The target was a histidine phosphatase family protein from Nocardioidaceae.

Target sequence: MTLFLVRHGRPLVDPTRPAAEWELDPTAYDDVWALRVSGRLPELAAWFCSPEPKATQTAQLLTDAGVGILDELREQERDTGWHADFEDCVRRAFADPDTAAAPGWEPIAATRDRLLPAVRRVLDVHGDQDVVLVGHGTAWTLLVAELTGRPPDLARWAEMAMPDVLVVP

Starting nanobody, numbered sequentially along its chain: ELQLVESGGGLVQAGGSLTVSCAASGFTFSDYMSGWSRQAPGKERELVAAIFNRIYTWYADTVKGRFTISRDNAKNTLYLQMNSLKPEDTAMYYCAKFRLLDDHLVAYWGQGTQVTVSG

The two are predicted to dock like this:
């Protein structure tokens, strides 16, 4: 059993709406389809995704299987405001998990506390299958660190593609 | 080498017009989201106009109807046409290339060009 973490494809940016509401950009459909046919994802797996539209729409293109939607897979909750120092805010969030790194952000510890138990339940229920989760860059960076016991890989986070795949053996 | 060079700033009377421009080297504007921000003394930097998703133009409410963003792909240059200028528009204006990082826009900025509106 292998865990596959898929980051959603490139979203259609709408600065008047929260990022959580953005949809998958139709111009990114070919990139998502390329991932589907690449052989990088398992043919048979249990599929789950974040409730955010860009993630559900990515999952719908990647598989014909039924996809469970889990609210706990949503990205770290953040305000919709533009932050000139956004990358530093994310680095601070990981450096101080119990403190909100910016106004309107949840602490990373809150993200962990909803994300990790939900993922462990999925892995327990589907322990004899491969599992694919479709979600978000910060959530996956946190999840990999927690599951492996390693520090969060913020270099990988900053370079993560849309879509991208992280594999947890 | 990536560079953004703003120009065209200056002193203008209230009600007047001014166009600022931004020449890019090291990348092509048509391949990226781009825009203009401004920072007045003692205030936070704010995004005022942008081109997202290659064709979607966006404007802050404070400038909507008065400012127009445009791009000349042949010259690899971004423009901001500012009409009906007010003293409140006085700021350093920065050109930006945007990239999407973790579902947030992050900017590489130029050095800026000063716009001063008197009257």
């Amino acid at each position: 059993m292998t865990l596959f973490l898929v980051r959603h494809g490139r979203p259609l940016v709408d600065p008047t709406r929260p990022a959580a509401e953005w949809e998958l950009d139709p111009t990114a459909y070919d990139d998502v389809w390329a991932l589907r046919v690449s052989g990088r994802l398992p043919e048979l797996a249990a599929w789950f995704c974040s409730p955010e539209p860009k993630a559900t729409q990515t999952a719908q293109l990647l598989t014909d299987a039924g996809v469970g939607i889990l609210d706990e897979l949503r990205e770290q909750e953040r305000d919709t405001g533009w932050h000139a120092d956004f990358e530093d805010c994310v680095r601070r969030a990981f450096a101080d998990p119990d403190t909100a790194a910016a106004p309107g952000w949840e602490p990373i510890a809150a993200t962990r506390d909803r994300l990790l138990p939900a993922v462990r339940r999925v892995l327990d229920v589907h322990g004899d299958q491969d599992v694919v989760l479709v979600g978000h860059g910060t959530a996956w960076t946190l999840l990999v660190a927690e599951l492996t016991g390693r520090p969060p890989d913020l270099a990988r986070w900053a370079e993560m593609a849309m879509p991208d795949v992280l594999v947890v053996p | 080498e990536l560079q953004l060079v703003e120009s065209g700033g200056g002193l203008v009377q209230a009600g007047g017009s001014l166009t600022v421009s931004c020449a890019a080297s090291g990348f092509t504007f048509s391949d990226y989201m781009s825009g203009w921000s401004r920072q007045a003394p003692g205030k936070e930097r704010e995004l005022v106009a942008a081109i997202f998703n290659r064709i979607y133009t966006w404007y802050a409410d404070t400038v909507k109807g008065r400012f127009t963003i445009s791009r000349d792909n042949a010259k690899n240059t971004l423009y901001l046409q500012m009409n009906s200028l007010k003293p409140e528009d006085t700021a350093m204006y920065y050109c930006a290339k945007f990239r999407l990082l973790d579902d947030h826009l992050v900017a590489y900025w130029g050095q800026g060009t000063q716009v001063t509106v008197s009257g």

Nothing was measured in a lab: every structure and every effect on binding was a computed prediction.

The first variant, T28L with V106L, was predicted to bind better than the starting nanobody. In CDR3, leucine kept valine's contact with target F86, while CDR1 position 28 had no consistent contact before or after. Binder N53 left target L12 and V13 to hydrogen-bond with D25, binder Y56 settled against L12, and binder H104 lost a hydrogen bond to the target's G81 backbone. Both mutations entered the working design.

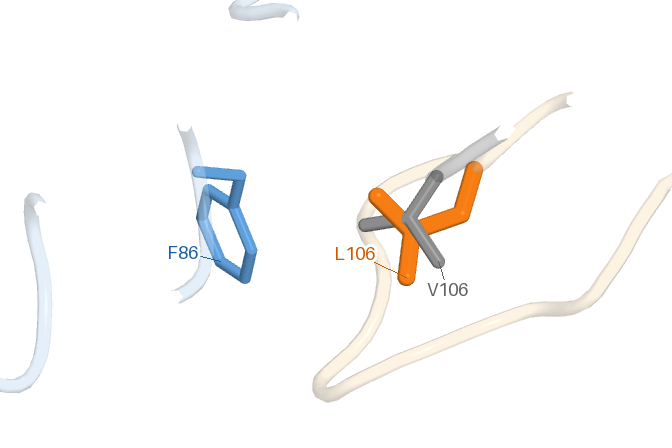
V106L beside target F86, with the old side chain in gray, the new one in orange and the target in blue. The close-ups each come from a single predicted structure, whose polar contacts are dashed; the text follows the consensus of the predictions, so the two can differ.

Per the model, reverting L106V alone probably impaired recognition of the target. Either side chain reached target F86, but with valine, binder H104 stopped resting against target W82 and H83. The longer leucine may therefore have helped by positioning the neighbouring part of CDR3. It stayed in the working design.

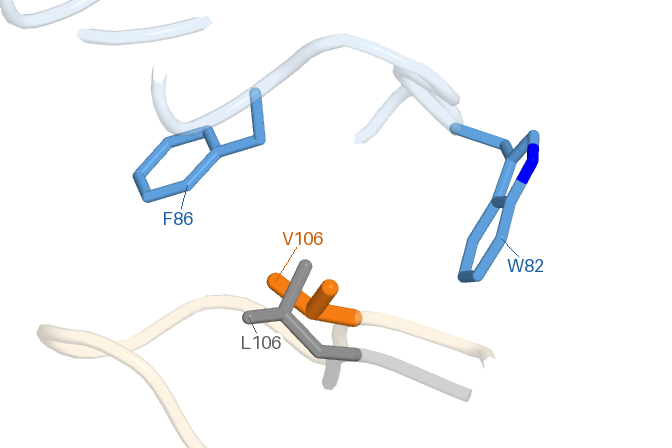
L106V with target W82 and F86.

The D103T and L106I variant showed essentially unchanged predicted binding. Binder D103 had formed a hydrogen bond with target H8 and a salt bridge with K54. Threonine instead lay against target A19 and R78, hydrogen-bonding to the latter, while isoleucine maintained the contact with target F86. One set of polar interactions may have compensated for the other. Neither mutation was kept.

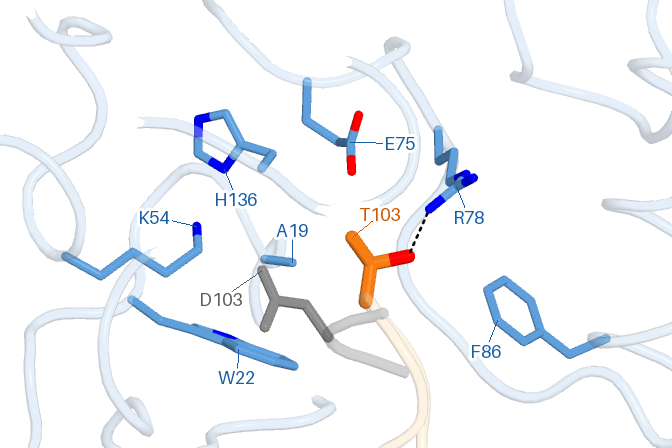
D103T among target residues including A19, K54 and R78.

Computed against the working design, D103W was strongly negative for binding and was dropped. The nanobody could no longer be placed reliably on the target. Since threonine had been tolerated without the aspartate's bonds to target H8 and K54, tryptophan's bulk in this polar site seemed a likelier cause than the missing charge.

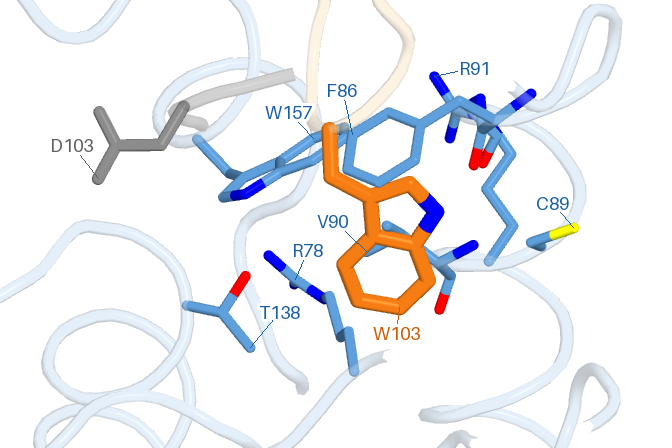
D103W laid onto the earlier design's pose, near target R78, F86, T138 and W157.

For L101V with L105V, the prediction was much weaker binding. Binder L101 had nestled against target F86, E87, W157 and A158, whereas binder L105 had only grazed target W82. The variant gave no trustworthy binding geometry. Shorter, beta-branched valines may have covered the surface poorly or altered the CDR3 loop, but their effects could not be separated. Both leucines stayed.

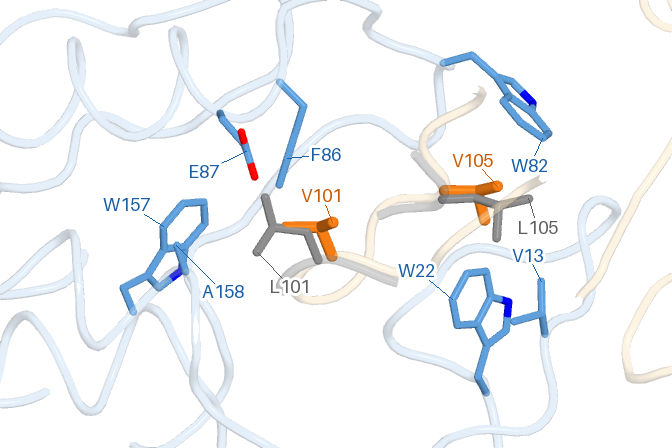
L101V and L105V with target residues including W82, F86 and W157.

According to the model, N53S with R99S probably enhanced recognition. In CDR2, serine preserved the hydrogen bond to target D25 and gave up asparagine's contact with T27. In CDR3, position 99 lost only a marginal contact with target A158. Elsewhere, binder I55 met target P26, binder W58 met target T16, and binder D103 gained a salt bridge to target R7. A smaller residue at 53 may have let CDR2 sit closer, although this pair alone could not establish that. Both mutations were carried forward.

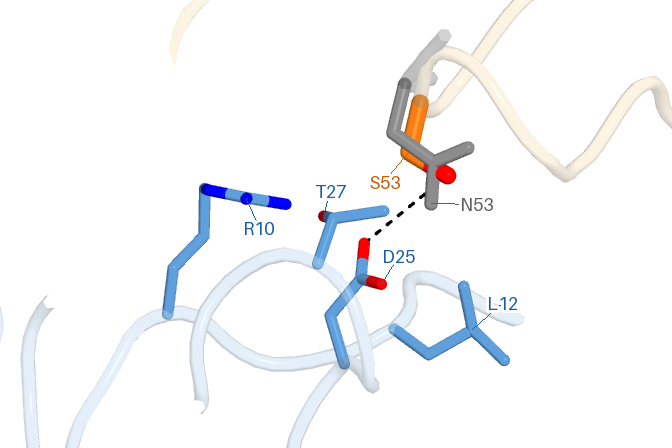
N53S near target L12, D25 and T27.

The Y56M and H104F variant showed far poorer predicted binding and was set aside. Binder Y56 had leaned on target L12, and binder H104 had fitted against target W82, H83 and F86 while hydrogen-bonding to the H83 backbone. Phenylalanine's ring cannot supply such a bond, which offered one possible explanation. However, the variant's placement was too uncertain to interpret, and losing the tyrosine could also have mattered.

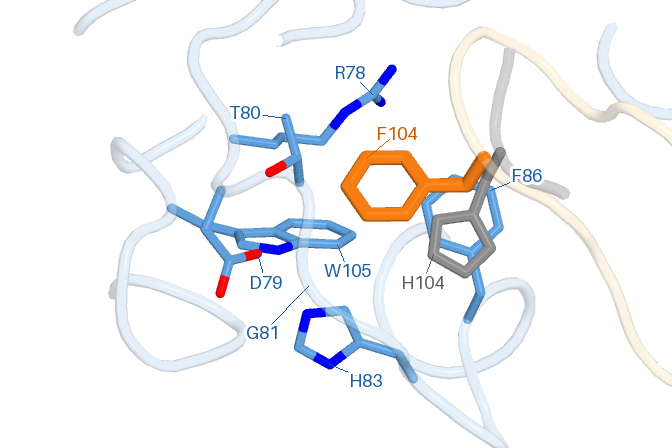
H104F near target G81, H83 and F86.

Relative to the working design, the double reversion S53N and L106V computed as strongly negative for binding. Asparagine traded serine's bond with target D25 for contacts with L12 and V13, including a hydrogen bond to the V13 backbone. Binder I55 came away from target P26 and T27, and binder Y56 from target L12. Valine sat more firmly on target F86 than leucine had, and binder M33 reached target V13, but these gains apparently did not offset the disturbance to CDR2. The working design kept S53 and L106.

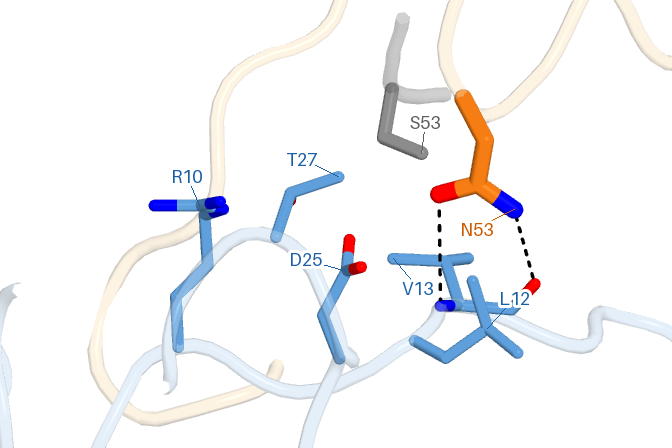
S53N with target L12, V13, D25 and T27.

The L105E variant was expected to bind much worse, and the model found no dependable way to seat it. In the working design, binder L105 lay against target W82. Glutamate put a charge where a hydrophobic side chain had covered an aromatic ring, plausibly at a high cost in lost hydration. Leucine was retained.

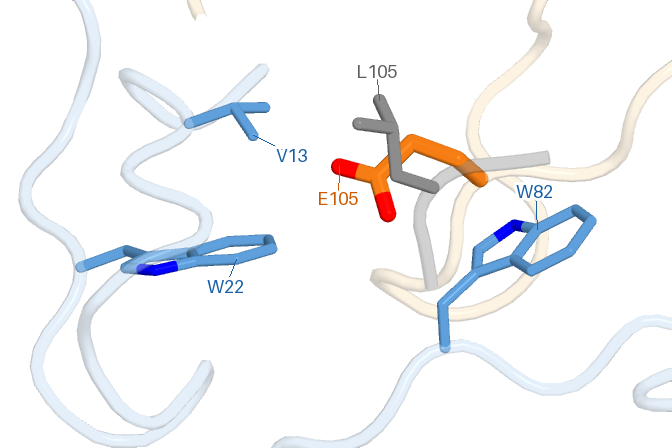
L105E near target V13, W22 and W82.

Per the model, R54H with L101G probably impaired recognition severely. Binder R54 had contacted target T27, and binder L101 had covered the target patch of F86, E87, W157 and A158. No reliable complex emerged. Glycine removed the hydrophobic side chain and would have made the loop more flexible, so it was the stronger suspect, though R54H was not tested alone. Neither mutation was adopted.

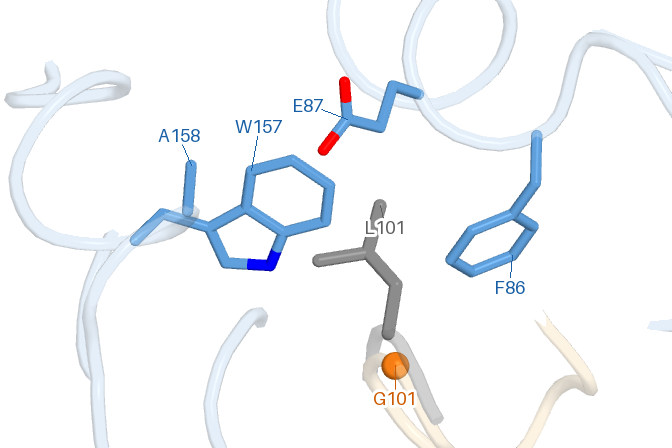
L101G with target F86, E87, W157 and A158.

The D102A variant showed far poorer computed binding, and its position on the target was unresolved. Binder D102 had made a salt bridge and a backbone hydrogen bond with target R78, hydrogen-bonded to T138 and W157, and rested against F86 and W157. Alanine could replace none of the carboxylate's bonds. That network seemed to outweigh any repulsion from nearby target E75, and the aspartate stayed.

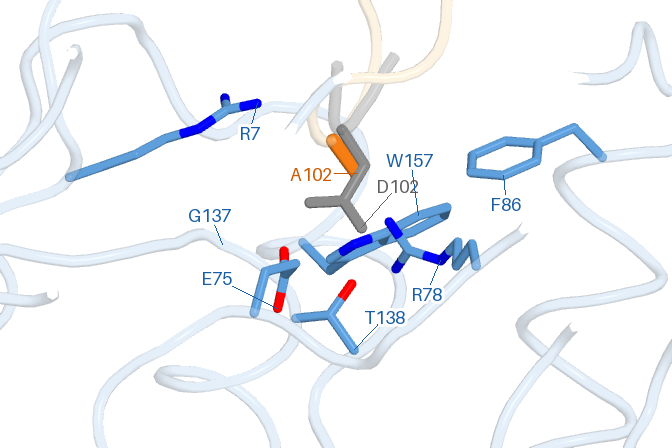
D102A among target residues including E75, R78, T138 and W157.

Compared with the working design, F98L with D102G was negative for predicted binding. Position 98 lost its light contact with target W82, and glycine replaced the aspartate's network with just a backbone hydrogen bond to target R7. Neighbouring binder D103 also lost its bonds to target R7 and H8. The setback was smaller than with D102A, for reasons the contacts did not reveal, but it again suggested that the carboxylate mattered. Both mutations were discarded.

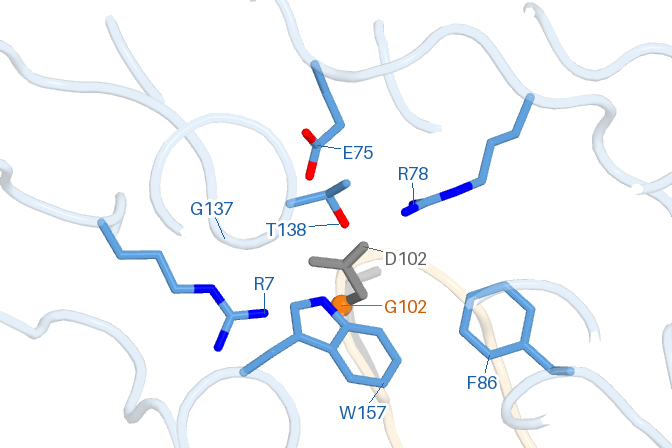
D102G among target residues including R7, R78, T138 and W157.

With T57D, the nanobody was predicted to bind better. Neither threonine nor aspartate at this CDR2 position touched the target consistently, and no contacts changed elsewhere, so the interface did not explain the gain. D57 joined the working design.

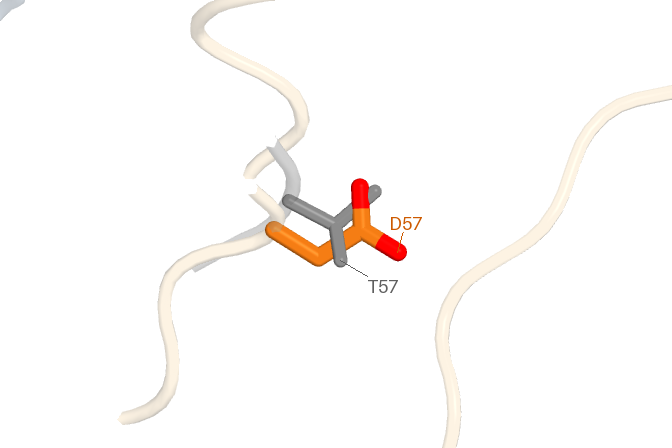
T57D, with no target residue close enough to be drawn.

The model indicated that F98I with L106N probably impaired recognition. Isoleucine lost phenylalanine's contact with target W82. Asparagine at 106 skimmed target W82, H83 and F86, much as leucine had skimmed W82 and F86, but offered a polar amide to an aromatic surface. Either change could have been costly, and new contacts from binder L100 to target W22 and binder H104 to the target's G81 backbone did not make up the difference. F98 and L106 remained.

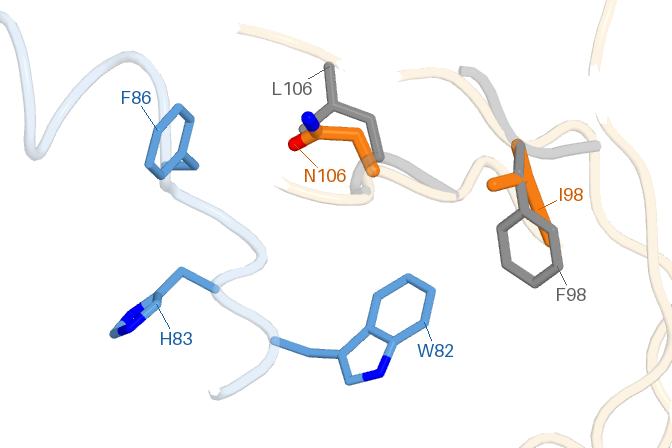
L106N and F98I beside target W82, H83 and F86.

The I55Y and L101V variant showed poorer modelled binding and was not kept. Binder I55 had sat against target P26 and T27, whereas tyrosine only brushed T27, and binder R54 lost its own contact there. Valine at 101 still reached target F86 and W157 but fell short of E87 and A158. Both loops thus covered less of the target, and either loss could have accounted for the result.

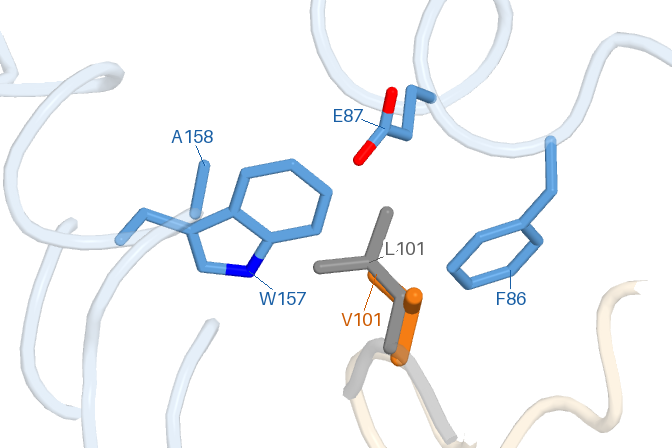
L101V with target F86, E87, W157 and A158.

Computed against the working design, S53N alone was negative for binding. This time asparagine kept the hydrogen bond to target D25, but adjacent binder R54 lost contact with target T27. This isolated the preference for serine, which stayed, and suggested that its advantage lay in making the bond while leaving room for its neighbours.

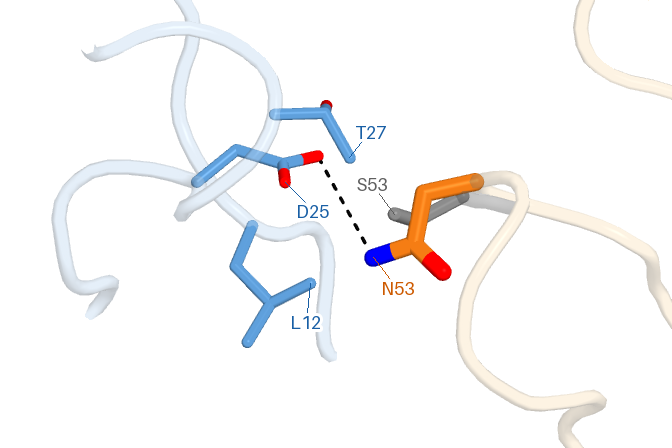
S53N beside target L12, D25 and T27.

For H104S with A107W, the expectation was much weaker binding. Serine retained the contact with target F86 but lost histidine's contacts with W82 and H83, including the backbone hydrogen bond. Tryptophan at 107 met only target W82, which alanine already reached. Binder L47 also left target P15, and the backbone hydrogen bond of binder D102 moved from target R78 to R7. Losing histidine was a plausible cause, as was crowding by tryptophan. Neither mutation was retained.

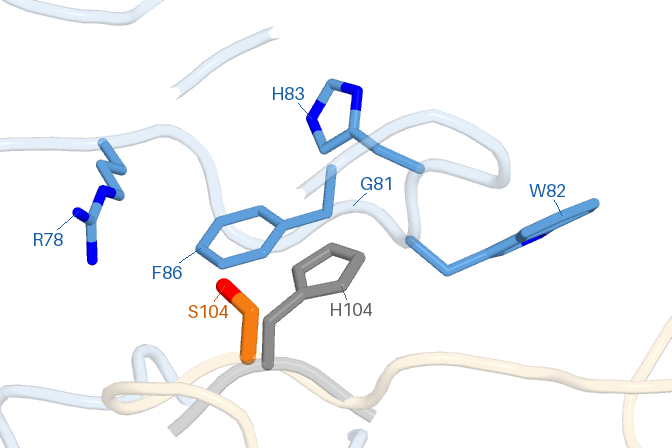
H104S near target W82, H83 and F86.

The best design overall carried T28L, N53S, T57D, R99S and V106L. It was predicted to bind far better than the starting nanobody, and its interface was modelled with confidence.

Final sequence: ELQLVESGGGLVQAGGSLTVSCAASGFLFSDYMSGWSRQAPGKERELVAAIFSRIYDWYADTVKGRFTISRDNAKNTLYLQMNSLKPEDTAMYYCAKFSLLDDHLLAYWGQGTQVTVSG

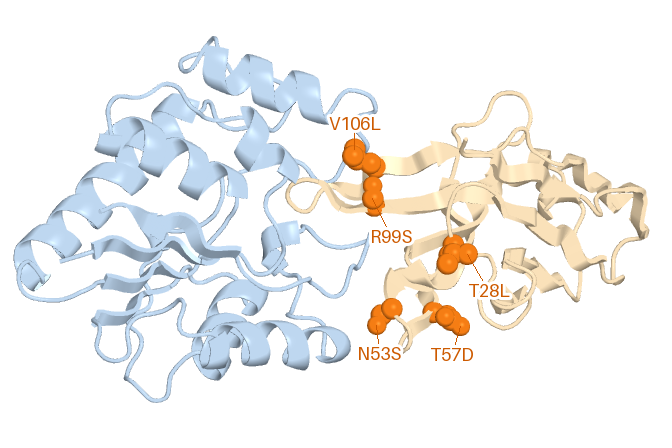
The final complex, with the target in pale blue, the binder in pale orange and side chains that differ from the start as orange spheres.

The predictions favored a CDR3 that combined polar anchoring with hydrophobic cover. Aspartate was preferred at binder position 102, engaging target R78, T138 and W157. Binder D103 bonded to target H8 and K54, although threonine was tolerated there alongside L106I. Leucine appeared to suit position 101, spanning target F86, E87, W157 and A158. Binder F98, H104, L105 and A107 gathered around target W82, with the histidine also bonding to the target's H83 backbone. Leucine was preferred to valine at 106, despite little direct contact in the end. Binder L100 lay against target P11, V13 and M162 but was never varied.

In CDR2, the predictions favored a small hydrogen-bonding serine at 53 facing target D25, with binder R54, I55 and Y56 covering target T27, P26 and L12. Binder F52 and W58, both unvaried, met target P15, and aspartate was favored at 57 for no visible reason. The changes most clearly disfavored were alanine at 102, tryptophan at 103 and glutamate at 105, followed by asparagine at 53 and valine at 106. Shortening L101 or replacing F98 or H104 also looked best avoided, though that evidence came only from paired mutations.